The target was an RNA polymerase sigma factor of the sigma-70 family from Bacteroidota, possibly represented by just one domain. Sigma factors direct bacterial RNA polymerase to promoters. The site in question was almost entirely helical and mixed aromatic, aliphatic, polar and charged side chains.

Target sequence: MTISKGKADQELDYTSLEDIQLIEQVVKNNDSKLFGILYDRYSNIVYNKCLSFVKSKDEAQDLTHDIFIKLFFQLKKFKGDAKFSTWLYSFTYNFCVNYVQRKYQKKKETFQRLDDLQHHPYEEIDDSEIYKMQAERLQRSLQSLDPNDKMVLLMKYMDGMSHKEIQQSIGVGESAVKMRINRAKQRLLDIYKNID

The binder was a 123-residue nanobody (VHH), which started as: EVQLVESGGGLVQPGGSLRLSCAASGFTSRIEVMGWFRQAPGQEREFVALIFRRTGLTDYSDSARGRFTISRDNAKNTVYLQMNSLKPEDTGVYFCAALARNPRVPGGFVGYWGQGTQVTVSS

Structure prediction before any mutation:
Amino acid sequence: MTISKGKADQELDYTSLEDIQLIEQVVKNNDSKLFGILYDRYSNIVYNKCLSFVKSKDEAQDLTHDIFIKLFFQLKKFKGDAKFSTWLYSFTYNFCVNYVQRKYQKKKETFQRLDDLQHHPYEEIDDSEIYKMQAERLQRSLQSLDPNDKMVLLMKYMDGMSHKEIQQSIGVGESAVKMRINRAKQRLLDIYKNID
Amino acid sequence: EVQLVESGGGLVQPGGSLRLSCAASGFTSRIEVMGWFRQAPGQEREFVALIFRRTGLTDYSDSARGRFTISRDNAKNTVYLQMNSLKPEDTGVYFCAALARNPRVPGGFVGYWGQGTQVTVSS
Repeated sequence: MTISKGKADQELDYTSLEDIQLIEQVVKNNDSKLFGILYDRYSNIVYNKCLSFVKSKDEAQDLTHDIFIKLFFQLKKFKGDAKFSTWLYSFTYNFCVNYVQRKYQKKKETFQRLDDLQHHPYEEIDDSEIYKMQAERLQRSLQSLDPNDKMVLLMKYMDGMSHKEIQQSIGVGESAVKMRINRAKQRLLDIYKNID
Repeated sequence: EVQLVESGGGLVQPGGSLRLSCAASGFTSRIEVMGWFRQAPGQEREFVALIFRRTGLTDYSDSARGRFTISRDNAKNTVYLQMNSLKPEDTGVYFCAALARNPRVPGGFVGYWGQGTQVTVSS
């Protein structure tokens, strides 16, 4: 005979747990059903971010699924130092950049190392140059932008990440983050000015 | 109803090579990723390599990158792990893993593990 007690009372709504508490339960129990709750919370957001890197809805759906699959295996790496959403967005961007580079045969980490070795002028691009951009023209300009430059701009201006959060995401020092953001702004502005 | 069968383990000297195979059977059409994990005595099971069905991307642990290569034969529902330049710290039981989509639970996955195959690297 089944020994069941208070099934309704024991089926606590895990959907009400904060991300970090839910993640602790998923990791502790290796529970793929509880992981489905994180999927429900974030799948549309992740999908829309993938659309920033690929043009096909089918391709963005495939990336979204693969991102959550990789996340399931690597969820224990989330330490709680930041909001899970911030950590997940970084995880998503890194996956998308890697995918685009492999599929389109772009160099993966060469820009990162080369930029770190170059002593660029410290002339900053004013953020007002970005805020002035027309939305449709900006979107087309972002589509042409190198995926690593696109990533840092999305982190900074779409997701509101601090320089420290970006440092942790891309694994470089603070001065390198500032230089990469400024370079990305310059390259976006150059594309924007030349796109019709 | 996915079964995973590993093969190819054994005893090898440091610097040697082994090729592990994992054949999947049963309801394999829902498999989204396959991969390899390993476990040394007294240690937690650790990630080694993954290969994704749809994108073809591969991912490796830091200890595996550059020495191990994961590949697949979709016609045979089989994944392989070519292990080169083996070291004593690679010793352990290697488990094939698969993660399949659960059509009854949105965003849900079902995990499958093989029985494991022993890899021993010693002089």

Residues are numbered sequentially along each chain, without an antibody numbering scheme, and every edit was to the binder. All structures and outcomes were computed, and none was checked by experiment. The starting design could not be placed on the target with confidence.

## Trial 1: F52Q+L99F

With F52Q+L99F, predicted binding came out weaker than for the starting design. CDR2 traded an aromatic ring for a polar amide, while a CDR3 leucine became a bulkier phenylalanine. Neither design had a reliable pose, so contacts could not explain the loss.

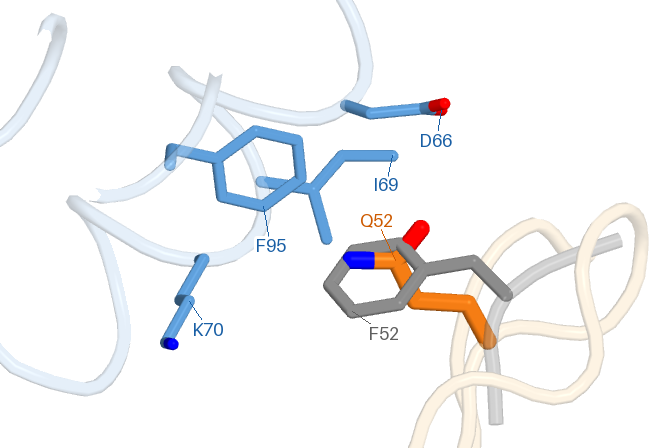
F52Q with target D66, I69, K70 and F95, showing the old side chain in gray, the new one in orange and target residues in blue. The close-ups each come from a single predicted structure, whose polar contacts are dashed; the text counts only contacts that most of the models share.

## Trial 2: R101Y

The R101Y variant, set against the start, was modelled as a roughly equivalent binder and was not kept. Its placement stayed uncertain, but tolerance of a neutral ring suggested that this CDR3 position did not depend on a positive charge.

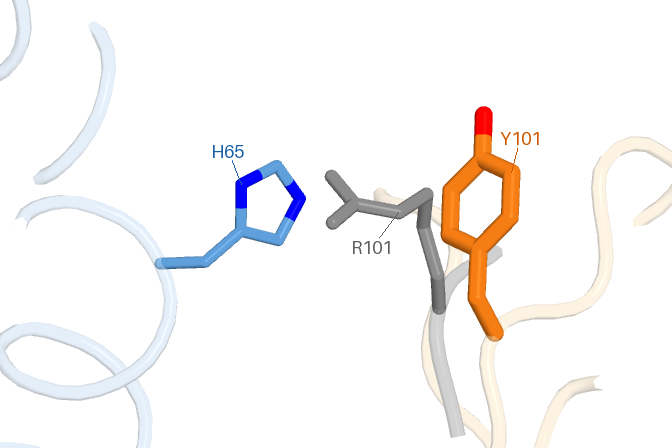
R101Y with target H65.

## Trial 3: F52S

The F52S variant was predicted to associate with the target less readily than the start. No dependable contacts were available. Because this edit stood alone, it suggested that position 52 benefited from nonpolar bulk, which serine lacks.

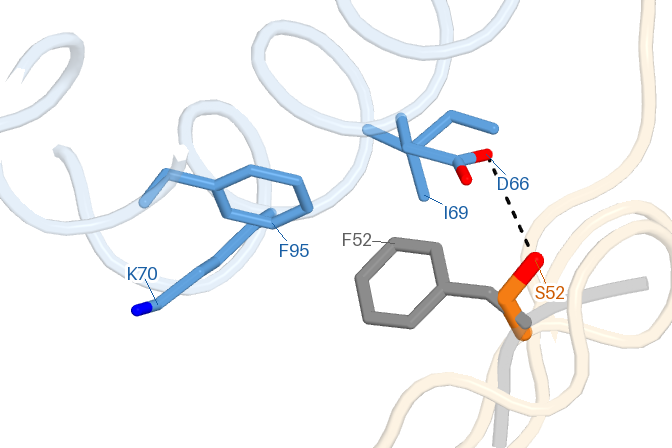
F52S with target D66, I69, K70 and F95.

## Trial 4: R101N

R101N gave a binder expected to be on par with the start, which remained the best design so far. The pose was still unresolved. A small amide and a large ring had now both substituted for arginine, implying a permissive position.

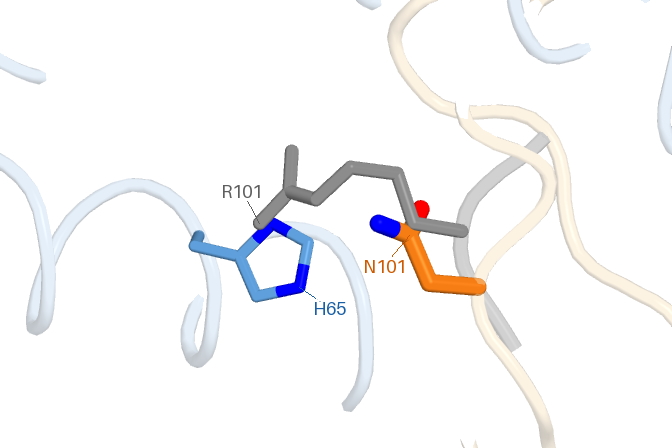
R101N with target H65.

## Trial 5: F52H+R54Q

With F52H+R54Q, the modelled complex seemed more loosely bound than the starting one. CDR2 received a more polar ring and lost an arginine's charge. This fitted a nonpolar preference at 52, though with paired edits and no trustworthy geometry, either change could have been responsible.

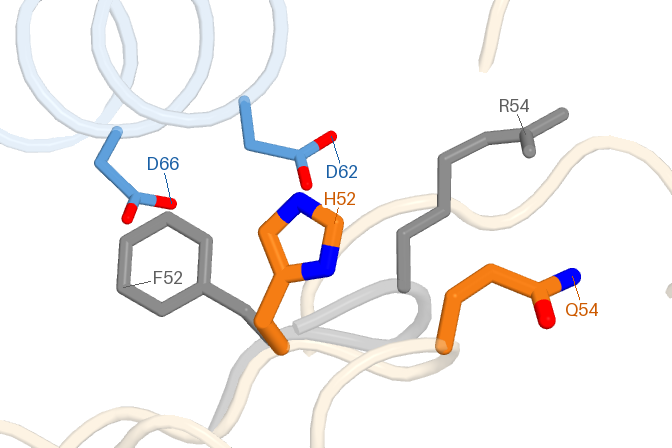
F52H+R54Q with target D62 and D66, the old binder laid onto the new pose.

## Trial 6: E32S+R101K

E32S+R101K was unfavorable for predicted binding relative to the start. It removed a negative charge from CDR1 while conserving a positive one in CDR3. The earlier tolerance at 101 cast suspicion on E32S, but no reliable contacts or separate test confirmed this.

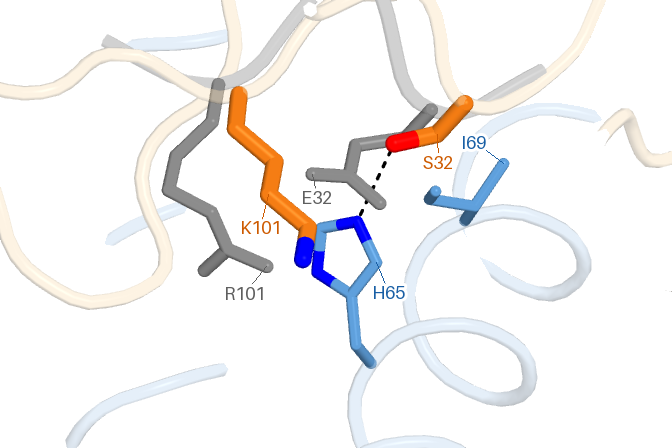
E32S+R101K with target H65 and I69.

## Trial 7: G107E

With G107E, computed binding was weaker than for the start. Glutamate adds bulk and charge and restricts the backbone more than glycine does. Any of these might have disturbed CDR3, and the uncertain pose could not distinguish them.

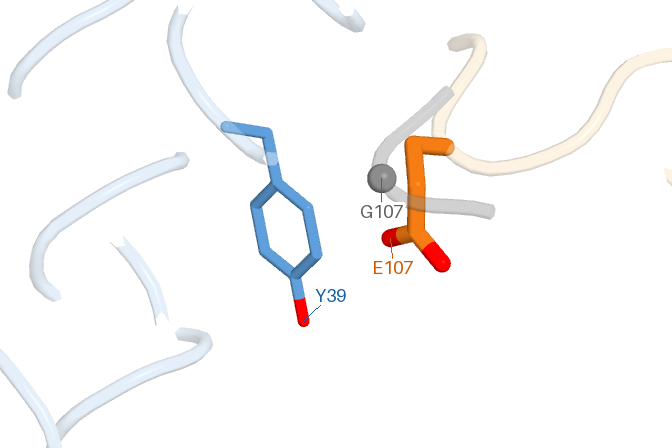
G107E with target Y39.

## Trial 8: L57D

Set against the start, the L57D variant was a weaker predicted binder. Its contacts were undetermined, but replacing this CDR2 leucine with a short, charged side chain may have removed useful hydrophobic surface.

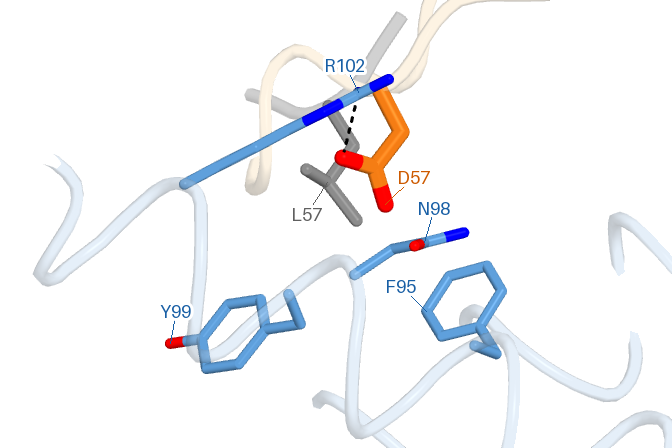
L57D with target F95, N98, Y99 and R102.

## Trial 9: L57Y+P106K

The L57Y+P106K variant was expected to associate less readily than the start. Position 57 gained a large aromatic side chain, and CDR3 exchanged a rigid proline for a flexible, charged lysine. Without a settled pose, the cause remained open.

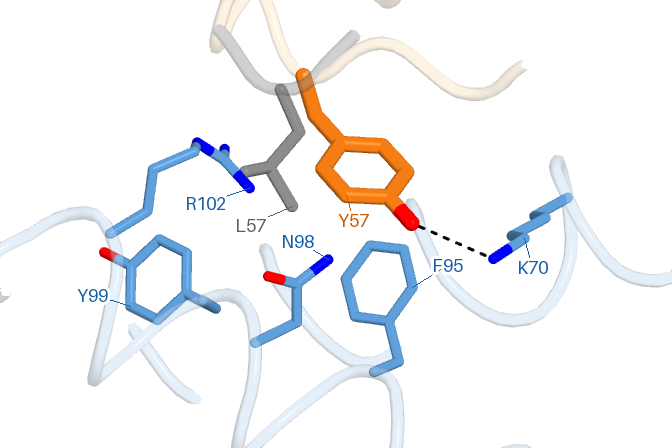
L57Y with target K70, F95, N98, Y99 and R102.

## Trial 10: L57P+D59Y

L57P+D59Y yielded a poorer predicted binder than the start. Proline could have strained the CDR2 backbone, while tyrosine removed a negative charge nearby in the same loop. The modelled placement was too doubtful to favor either explanation.

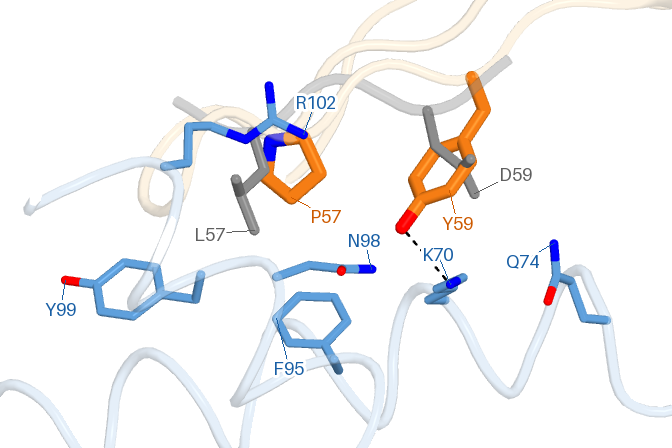
L57P+D59Y with target K70, Q74, F95, N98, Y99 and R102.

## Trial 11: F52L+L57D

With F52L+L57D, the computed complex appeared more loosely bound than the starting one, again without a credible pose. L57D had already been unfavorable alone, so this result said little about leucine at 52, which preserved that position's nonpolar character.

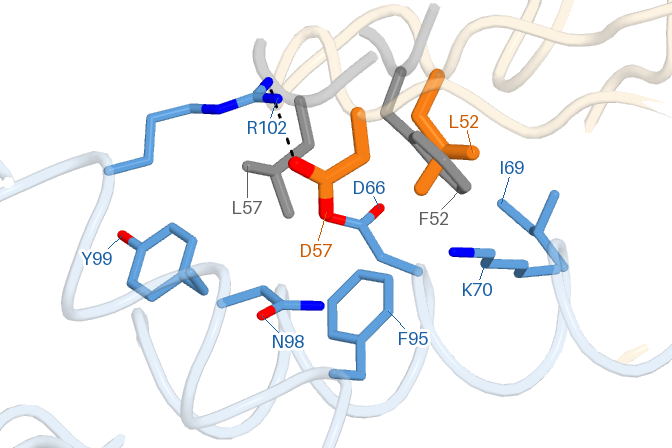
F52L+L57D with target D66, I69, K70, F95, N98, Y99 and R102.

## Trial 12: V33R+T58K

V33R+T58K was predicted to be unfavorable for binding compared with the start. Compact, branched residues in CDR1 and CDR2 became long and positively charged. Crowding or charge repulsion was plausible, but no firm contacts supported either.

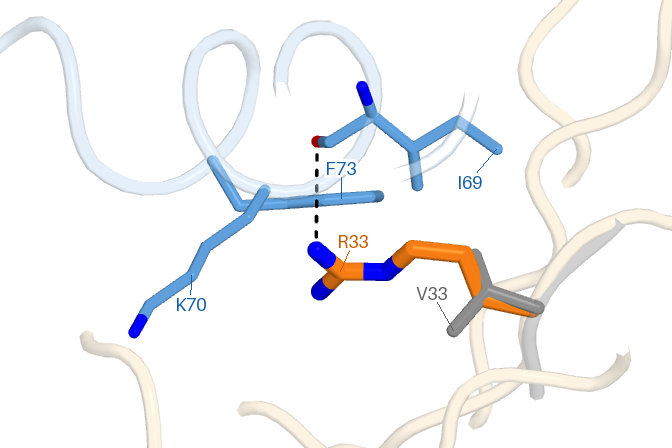
V33R with target I69, K70 and F73.

## Trial 13: D59G+F109L

With D59G+F109L, modelled binding came out weaker than for the start, still the best design so far. CDR2 lost a carboxylate and CDR3 an aromatic ring. Either might have mattered, and the pose was too uncertain to tell.

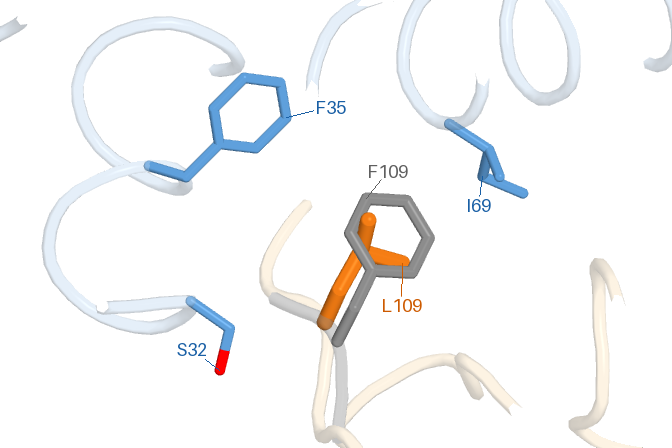
F109L with target S32, F35 and I69.

## Trial 14: V33G

The V33G variant, set against the start, was predicted to be a far stronger binder and became the best design so far. The nanobody now had a pose reliable enough to interpret, in which its G33 only grazed target I69.

So slight a contact could not explain so large a gain. Removing the branched valine may have relieved crowding against the target helix or let CDR1 adopt a better shape. Either reading fitted the poor result with arginine here, although that edit had not been tested alone.

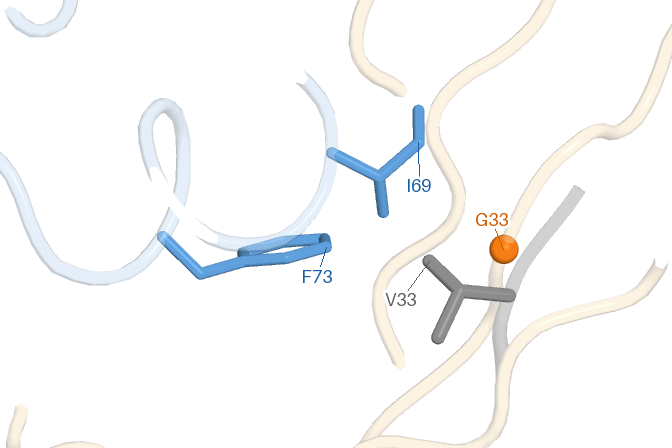
V33G with target I69 and F73.

## Trial 15: R54A+G107V

With R54A+G107V added to the V33G design, the binder was predicted to associate less readily, and both edits were dropped. Binder R54 had rested against target D62 and H65 and formed a salt bridge with D62. Alanine still touched D62 but lost the salt bridge and the H65 contact.

In CDR3, valine packed against target Y39, which glycine had merely brushed. The lost charge pairing may have outweighed that packing, or position 107 may have needed glycine, as G107E had also suggested.

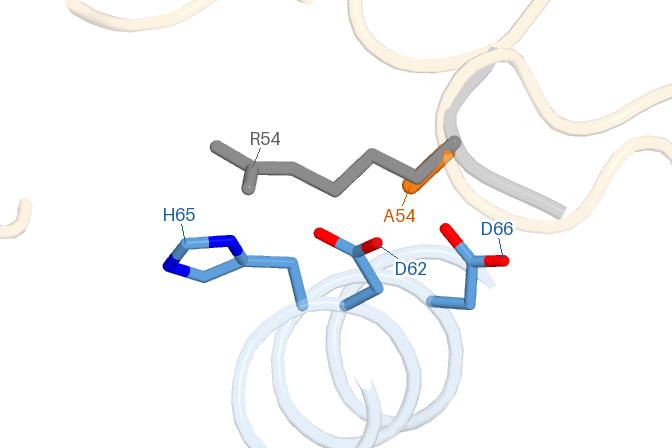
R54A with target D62, H65 and D66.

## Trial 16: F52L+G108S

F52L+G108S gave a better predicted binder than the V33G design, and both edits were kept. Binder F52 had lain against target D66, I69, K70 and F95, and leucine retained all but K70. Position 108 in CDR3 made no consistent target contact as glycine or serine. Elsewhere, binder A97 lost its contact with target F73.

These losses did not explain the improvement. Leucine may have fitted more comfortably beside the hydrophobic I69 and F95, or serine may have steadied CDR3, but neither edit could be credited alone.

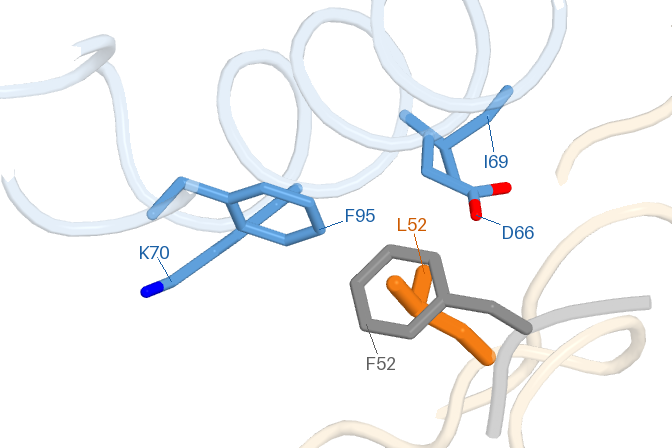
F52L with target D66, I69, K70 and F95.

## The resulting design and the target's preferences

The overall best design was V33G+F52L+G108S, predicted to bind far better than the start, with moderate confidence in its interface.

Final sequence: EVQLVESGGGLVQPGGSLRLSCAASGFTSRIEGMGWFRQAPGQEREFVALILRRTGLTDYSDSARGRFTISRDNAKNTVYLQMNSLKPEDTGVYFCAALARNPRVPGSFVGYWGQGTQVTVSS

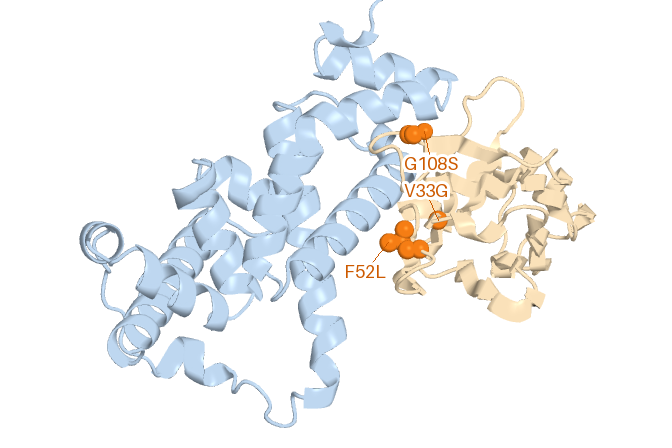
The whole final complex, with the target pale blue, the binder pale orange and side chains that differ from the start as orange spheres.

The predictions favored a broad hydrophobic contact surface. Binder L99 met target I69, F72 and F73, while binder L50 and the framework residues F37 and F47 also gathered around F73. Binder L52 and L57 shared target F95. Binder F109 lay against target S32, F35, G36, Y39 and I69, a setting suited to a large nonpolar ring.

Complementary charges accompanied this packing. In the final model, binder R54 formed its salt bridge with target D66 while still touching D62. Binder D59 paired with target K70 and hydrogen-bonded to Q74, and framework E44 paired with target K76. Backbone hydrogen bonds linked binder F109 and G111 to target S32. Binder R101 hydrogen-bonded to target H65, although it had been replaceable in the starting design. Like charges remained close between binder E32 and target D66, and between binder R65 and target K77, but no trial showed a benefit from removing them.

Overall, the predictions favored glycine at 33 most clearly, along with nonpolar side chains at 52 and 57, with leucine at 52 accompanied by serine at 108. The modelled contacts supported keeping a positive charge at 54, a negative charge at 59 and hydrophobic residues at 99 and 109. The predictions argued against serine at 52, aspartate at 57 and glutamate at 107 and, less certainly, against other polar residues at 52 or added bulk at 33.